# Tuning a nanobody against a CENP-V/GFA domain protein

The starting design is a nanobody set against a CENP-V/GFA domain-containing protein from Rhodobacterales. Every structure and binding effect here is computed, not measured.

Target: MNSIVSGRCLCGASRYEFSNDVKFAIRCYCRDCQQISGGGHLPQIAVPSEAFSPRGNVKTYQTKSDAGNTVEVSFCGDCGSPLYKATSKMPDVKFLCAGSLAVDLVDEPFQKVFEDCRRVWDM

Starting nanobody: QVQLVESGGGLVQAGGSLRLSCAASGRAFDDYIMGWFRQAPGKERESVAAISTEGSLTHYADSVKGRFTISRDNSKNTVYLQMNSLKPEDTAVYYCAALDTRRYYRSEEDLYWGQGTQVTVSS

Structure prediction before any mutation:
Amino acid sequence: MNSIVSGRCLCGASRYEFSNDVKFAIRCYCRDCQQISGGGHLPQIAVPSEAFSPRGNVKTYQTKSDAGNTVEVSFCGDCGSPLYKATSKMPDVKFLCAGSLAVDLVDEPFQKVFEDCRRVWDM
Amino acid sequence: QVQLVESGGGLVQAGGSLRLSCAASGRAFDDYIMGWFRQAPGKERESVAAISTEGSLTHYADSVKGRFTISRDNSKNTVYLQMNSLKPEDTAVYYCAALDTRRYYRSEEDLYWGQGTQVTVSS
Repeated sequence: MNSIVSGRCLCGASRYEFSNDVKFAIRCYCRDCQQISGGGHLPQIAVPSEAFSPRGNVKTYQTKSDAGNTVEVSFCGDCGSPLYKATSKMPDVKFLCAGSLAVDLVDEPFQKVFEDCRRVWDM
Repeated sequence: QVQLVESGGGLVQAGGSLRLSCAASGRAFDDYIMGWFRQAPGKERESVAAISTEGSLTHYADSVKGRFTISRDNSKNTVYLQMNSLKPEDTAVYYCAALDTRRYYRSEEDLYWGQGTQVTVSS
């Protein structure tokens, strides 16, 4: 039963479900993704927005990218766990924080992007 | 933990219809992704349909699209499979399955299963 997949925050108060239709998977080293993850990079998968359904105590922070696109970061309002993000550049996709997934959907390393921003302590 | 009991199976002529029901007991039914599987003699068990916790997402095997409809009623702790335009190839034991979205899972062995109900479609 991998046709519908779920994810959750650390405390369980915030969850999401989506159709298992992963468009691509990336491991982003940009500064914003470092701050979102709290680490050296953010592994994330892209799924269709229309096949994505969040629930629970989800809070959203809105900001702008360097290119002027609206970026929305969604996280649990109770525990702060990052869950997913959206960008006005790609409105038909949600980017799911891979650490919040209930199952591994991609069995190969994620493609690295913005690797020139990688911290000296990160891989 | 959830317990699942299927009903509504039987013998039907090709072109006919049946409606399967799966009654769930236990707590937190609305946290479960629900699905129907089937197993024909000598074949591997296969996914037929799945429905998200609140019914916003559904998925169907290609062989049943347009003929079968999965639905759920969380107030009655019940999931349904409406089977129309039945074919002899639909003959199988049909199983209700539940996936607890509050937990991490790795495979179909993490699903809760009913005992199954026989559907036989005569030509």

Numbering runs sequentially along each chain, without an antibody scheme. The binder's CDR2 loop lies across target strands carrying Ile4, Glu17 and Arg55. CDR1 also reaches Ile4 and Arg55, while CDR3 meets the target's Ser6, Arg15 and the loop around Ala102. Each candidate swaps binder residues in the best design so far, the baseline.

## Ala50Asn and Thr53Arg

Q: In CDR2, Ala50 rests on the target's Ile4 and Thr53 hydrogen-bonds to its Glu17. Tighter or looser binding after Ala50Asn and Thr53Arg?

A: Far looser, by prediction, with no reliable pose. Asparagine may suit the greasy Ile4 poorly, or arginine may disrupt threonine's close fit.

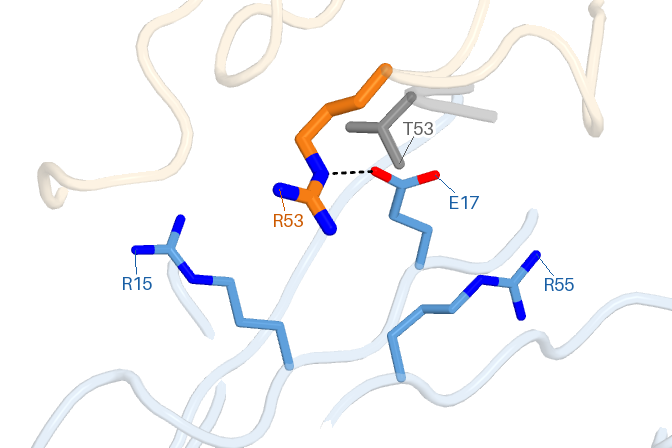
Thr53Arg near the target's Arg15, Glu17 and Arg55, with the old side chain gray, the new one orange and target residues blue. These views use one predicted model apiece and draw its polar contacts as dashes; the text follows the consensus of the predictions, so the two can differ.

## Ser56Asp

Q: CDR2's Ser56 hydrogen-bonds to the target's Ser53. How does Ser56Asp fare against the baseline?

A: It fares better in the model and becomes the baseline. Aspartate keeps that bond and adds a salt bridge to the target's Arg55, which gives up its bridge to binder Asp31. A negative charge probably suits this spot.

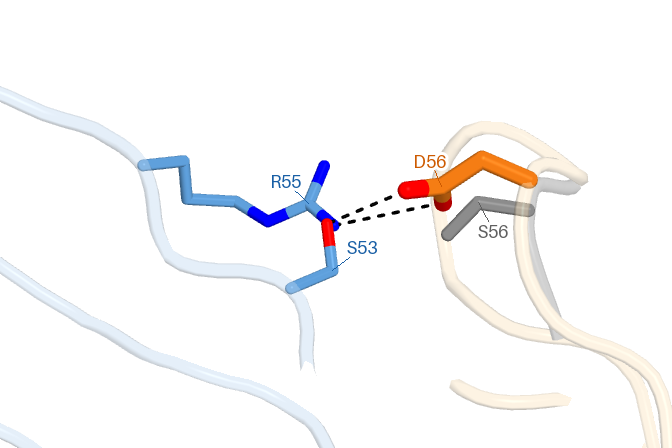
Ser56Asp with the target's Ser53 and Arg55.

## Ser107Asn

Q: CDR3's Ser107 grazes the target's Met1. What's Ser107Asn likely to do to binding?

A: Likely nothing, so the baseline stays. Asparagine finds no lasting contact, and serine had little to lose.

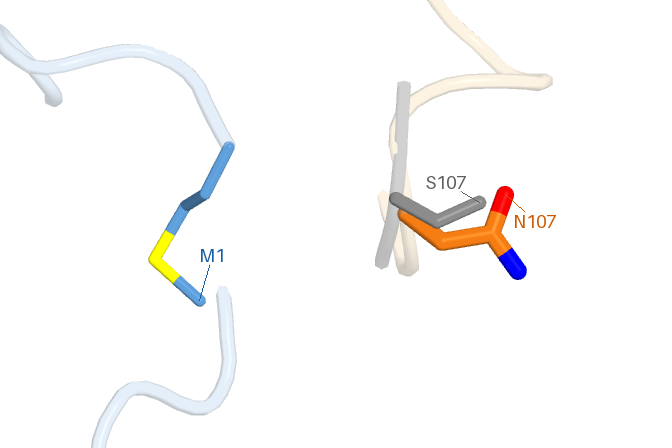
Ser107Asn beside the target's Met1.

## Arg103Thr and Arg106Ser

Q: In CDR3, Arg103 brushes the target's Ala102, and Arg106 its Met1 and Val103. Should Arg103Thr with Arg106Ser bind worse than the baseline?

A: Yes, it is predicted to. Thr103 skims the target's Arg8 and Ala102, Ser106 loses touch, and binder Asp56 loses its salt bridge. The arginines may support the pose indirectly.

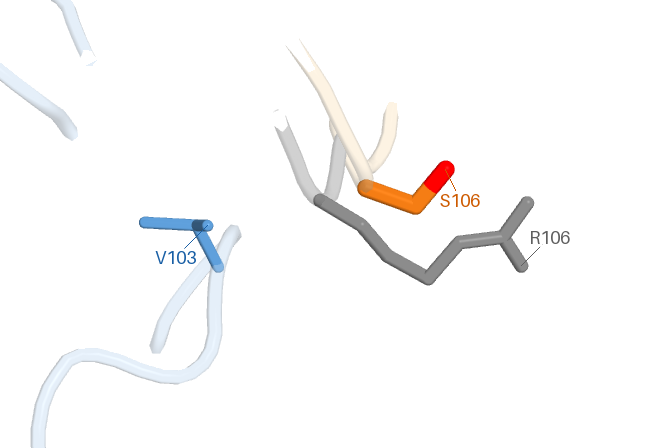
Arg106Ser beside the target's Val103.

## Ile33Leu and Arg106Lys

Q: CDR1's Ile33 nestles against the target's Ile4, Val5 and Glu17, while Arg106 brushes its Met1 and Val103. With Ile33Leu and Arg106Lys, does the binder hold on as well?

A: No, the modelled hold is weaker. Leucine keeps only Ile4, and lysine just grazes Val103. Isoleucine's branching may fit better, though Arg106 has now been replaced in both of these weaker candidates.

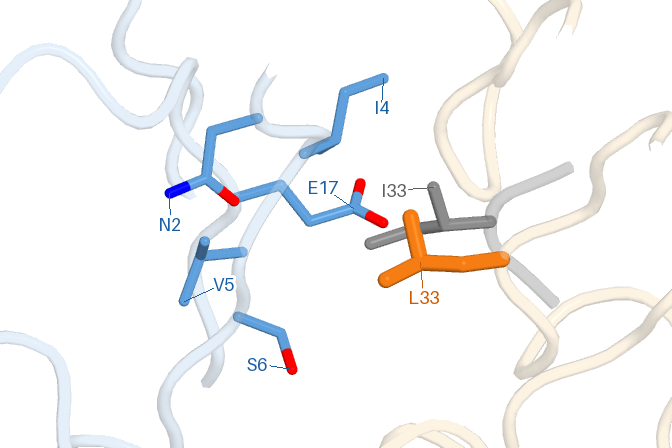
Ile33Leu among the target's Ile4, Val5 and Glu17.

## Asp56Lys

Q: Asp56 bonds with the target's Ser53 and Arg55. Tighter or looser after Asp56Lys?

A: Looser, says the prediction. Lysine forfeits both bonds and only skims Ser53. Aspartate beats both serine and lysine here, consistent with the positive Arg55 preferring an acidic neighbor.

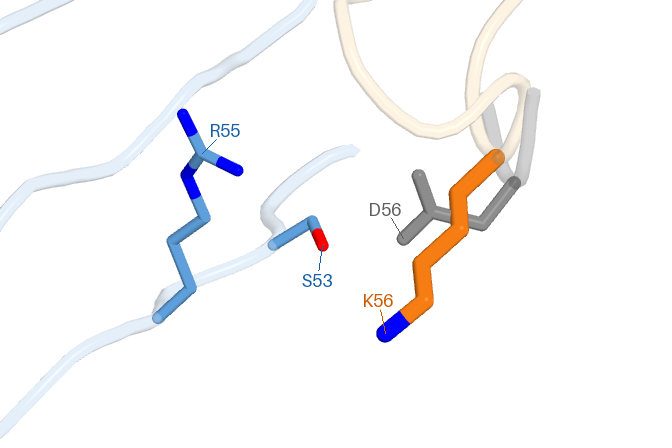
Asp56Lys with the target's Ser53 and Arg55.

## Thr58Arg and Arg102Gly

Q: CDR2's Thr58 lightly touches the target's Ile4, and CDR3's Arg102 its Arg8 and Arg15. How do Thr58Arg and Arg102Gly fare?

A: About equally in the model, so the baseline stands. Arg58 stays marginal, and Gly102's backbone hydrogen-bonds to the target's Arg8. Binder Asp56 loses its bridge, so gains and losses may cancel.

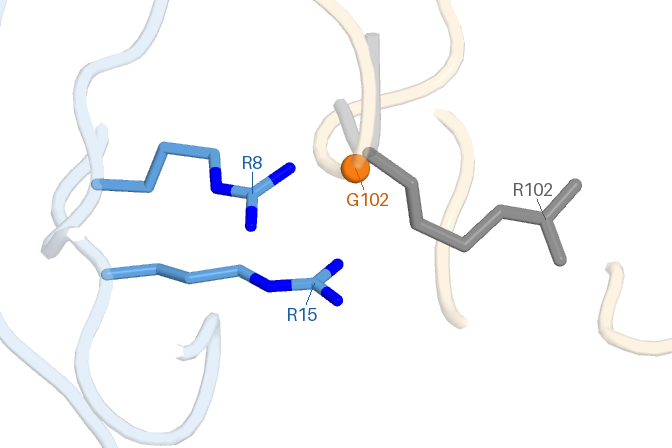
Arg102Gly near the target's Arg8 and Arg15.

## Thr101Val and Tyr104Asp

Q: In CDR3, Thr101 sits against the target's Ser6 and hydrogen-bonds to its Arg15. Tyr104 leans on the target's Ala102 and Val103 and hydrogen-bonds to the target's Asp104. What are Thr101Val and Tyr104Asp likely to do?

A: Likely enhance binding, and both join the baseline. Valine lies against Ser6 and Arg15. The new aspartate forms a salt bridge with the target's Arg8, which also bonds to binder Arg103's backbone. That charge pairing is a plausible reason, but neither swap is tested alone.

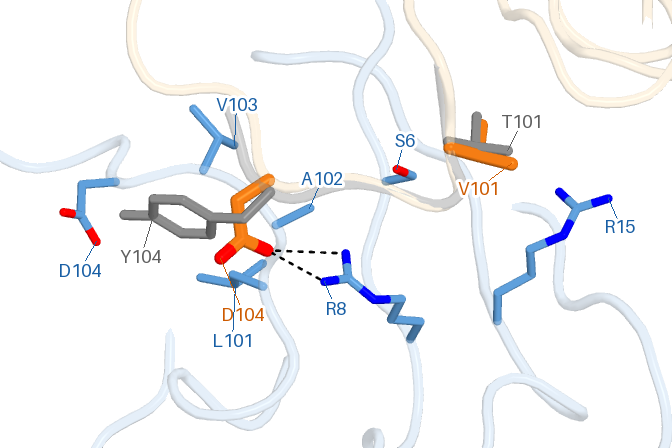
Tyr104Asp and Thr101Val with the target's Ser6, Arg8, Arg15 and Ala102.

## Ala50Ser and Arg102Ser

Q: Ala50 rests on the target's Ile4, and Arg102 grazes its Arg8. Should Ala50Ser with Arg102Ser bind worse?

A: Yes, far worse by prediction, and the pose is uncertain. Arg102 seemed dispensable earlier, whereas both polar replacements of Ala50 accompany steep drops. That casts suspicion on position 50 without proving it.

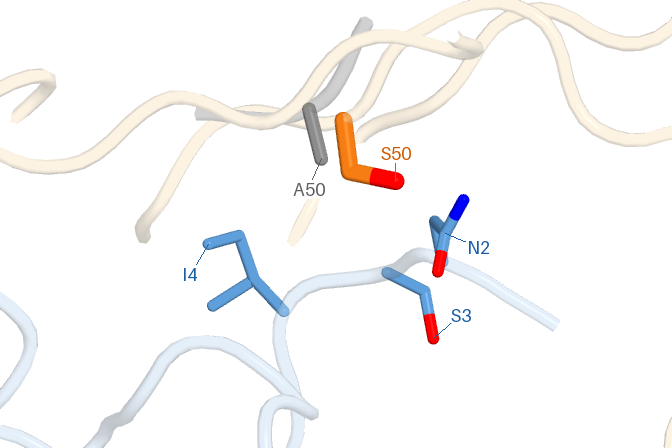
Ala50Ser beside the target's Asn2, Ser3 and Ile4.

## Asp30Asn and Ser52Arg

Q: CDR1's Asp30 now has no lasting contact, while CDR2's Ser52 skims the target's Ile4, Glu17 and Arg55. Does the binder hold on as well with Asp30Asn and Ser52Arg?

A: No, its predicted hold is much weaker, with no dependable placement. Arginine is probably too bulky for a site hemmed in by those residues.

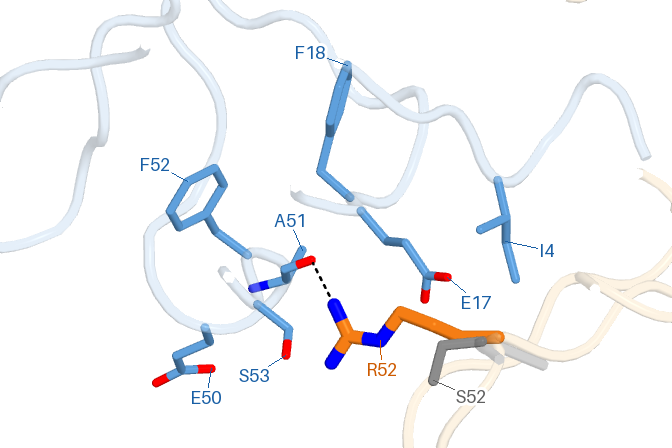
Ser52Arg near the target's Ile4, Glu17 and Phe18.

## Asp104Glu

Q: Binder Asp104 pairs with the target's Arg8. Tighter or looser after Asp104Glu?

A: Neither, really, in the model, so aspartate stays. Glutamate keeps the salt bridge, though binder Arg103's backbone bond goes. Charge seems to matter more than length.

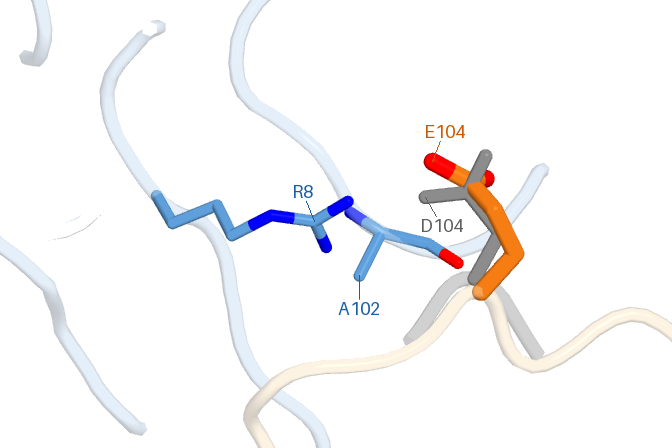
Asp104Glu with the target's Arg8 and Ala102.

## Ile33Asp and Glu54Gln

Q: Ile33 touches the target's Ile4, Val5 and Glu17, and CDR2's Glu54 forms a salt bridge with its Arg55. How do Ile33Asp and Glu54Gln fare?

A: Far worse, as computed, with no trustworthy pose. Aspartate would put a negative charge against greasy residues and the acidic Glu17. Neutralizing Glu54 could also contribute.

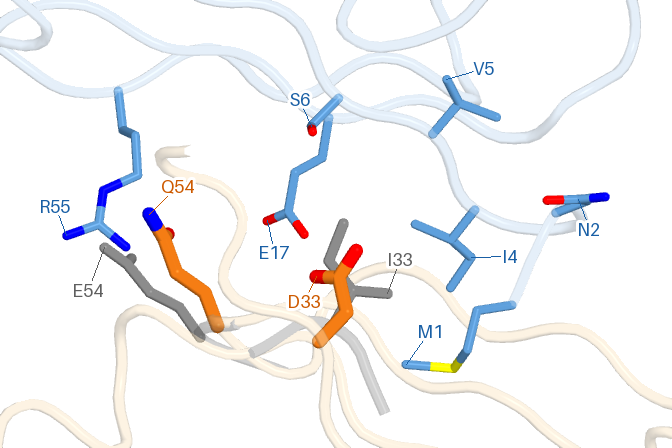
Ile33Asp and Glu54Gln with the target's Ile4, Val5, Glu17 and Arg55.

## Glu54Arg and Thr58Ile

Q: Glu54 pairs with the target's Arg55, and Thr58 brushes its Ile4. What are Glu54Arg and Thr58Ile likely to do?

A: Likely nothing, and the baseline stays. Arg54 lies against Arg55 despite their like charges, and Ile58 remains peripheral. The bridge from position 54 looks expendable, which points to Ile33Asp in the previous candidate.

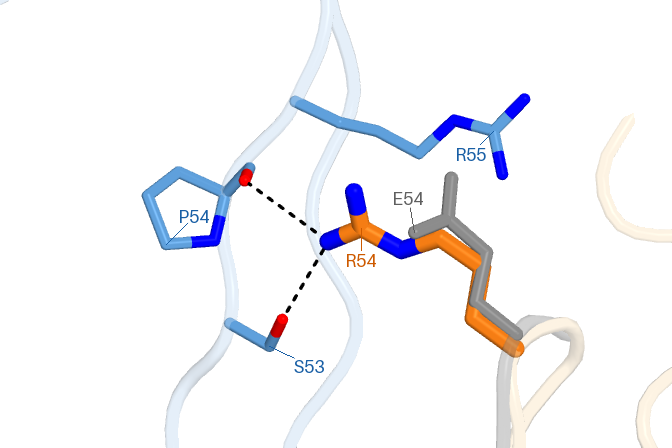
Glu54Arg beside the target's Ser53, Pro54 and Arg55.

## Ser52Leu and Glu108Leu

Q: Ser52 skims the target's Ile4, Glu17 and Arg55, and CDR3's Glu108 hydrogen-bonds to the backbone of its Met1. Should Ser52Leu with Glu108Leu bind worse?

A: Yes, much worse, by prediction. Leu52 presses on Glu17, Leu108 meets the target's Met1 and Ser3, and the pose shifts, taking binder Ile33 and Tyr105 off the target's Val5. Bulk at 52 is again suspect, though Glu108's lost bond may matter.

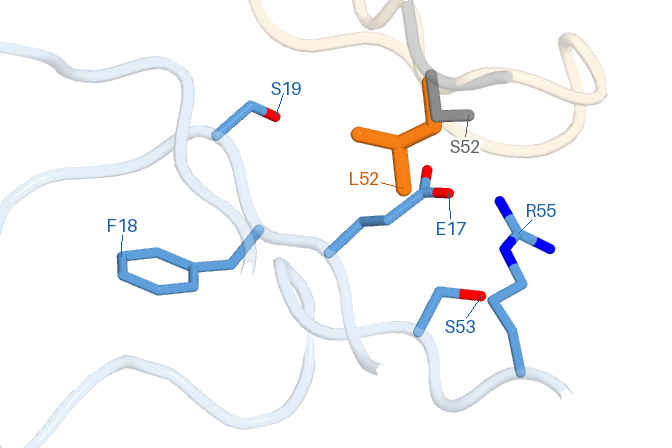
Ser52Leu near the target's Glu17, Phe18 and Arg55.

## Ser52Ala and Ser107Gly

Q: Ser52 skims the target's Ile4, Glu17 and Arg55, while Ser107 has no stable contact. Does the binder hold on as well with Ser52Ala and Ser107Gly?

A: Yes, and even better in the model, so both enter the baseline. Alanine keeps the same light contacts and glycine grazes the target's Met1. Binder Tyr105 gains a hydrogen bond to the target's Ser6, and binder Asp104 and Glu108 settle against its Ala102 and Met1. Smaller residues may let the loops seat closer, though the credit cannot be divided.

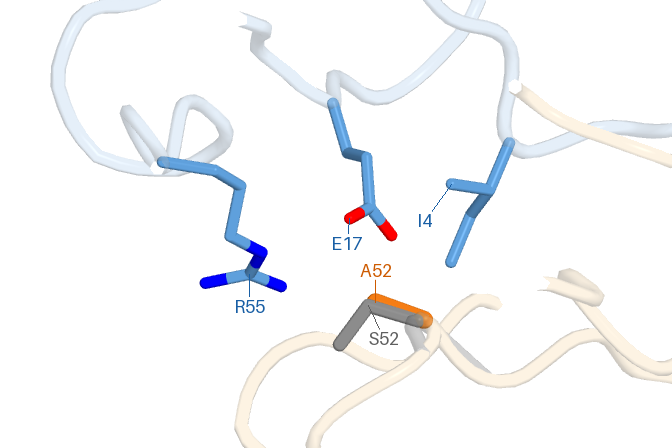
Ser52Ala among the target's Ile4, Glu17 and Arg55.

## Ile33Tyr and Tyr105Phe

Q: Ile33 touches the target's Ile4, Val5 and Glu17. CDR3's Tyr105 lies against its Val5, Ala102 and Val103, hydrogen-bonding to Ser6 and the Ala102 backbone. Tighter or looser after Ile33Tyr and Tyr105Phe?

A: Far looser, as predicted, without a credible pose. Tyrosine may overfill position 33, and phenylalanine lacks a hydroxyl to offer Ser6. Either could be responsible.

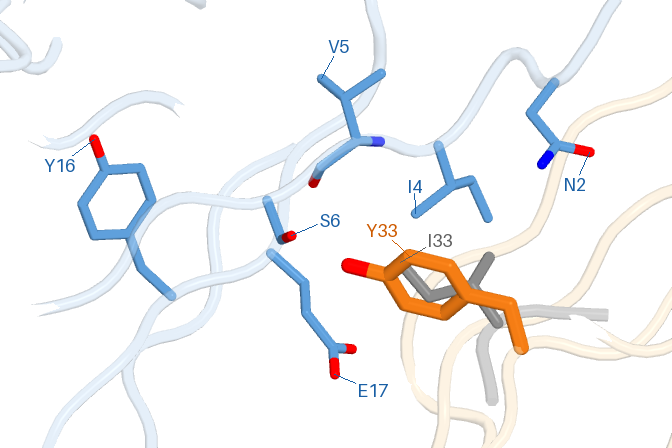
Ile33Tyr near the target's Ile4, Val5, Ser6 and Glu17.

## What this target wants

The best design carries Ser52Ala, Ser56Asp, Thr101Val, Tyr104Asp and Ser107Gly. It has a confidently modelled interface and is predicted to bind far better than the start.

Final nanobody: QVQLVESGGGLVQAGGSLRLSCAASGRAFDDYIMGWFRQAPGKERESVAAIATEGDLTHYADSVKGRFTISRDNSKNTVYLQMNSLKPEDTAVYYCAALDVRRDYRGEEDLYWGQGTQVTVSS

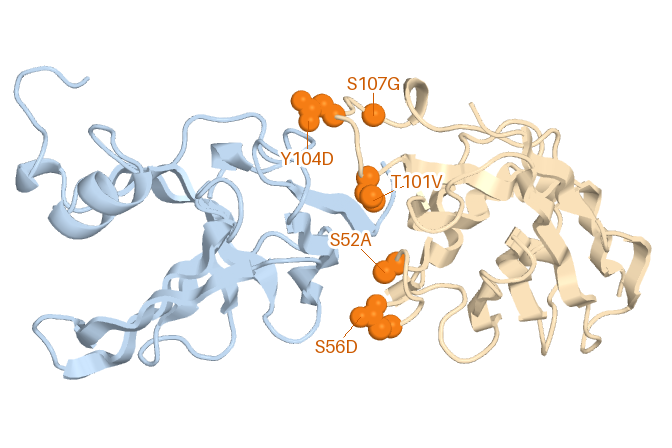
The final complex, with the target pale blue, the binder pale orange and changed side chains as orange spheres.

The predictions favor acidic binder residues facing the target's arginines: aspartate at 56 for Arg55, and aspartate or glutamate at 104 for Arg8. They favor nonpolar cover for the target's Ile4 and Val5, supplied by binder Ile33, Ala50 and Leu57, and a small residue at 52. Binder Thr53 bonds to the target's Glu17, His59 to Ser3 and Glu108 to Met1, while binder Val101 and Tyr105 flank the target's Ser6. Positions 54 and 58 look more forgiving.

The models argue against lysine at 56 and, less certainly because those swaps came in pairs, against bulk at 52, polar residues at 50, and replacing Ile33, Tyr105 or Arg106.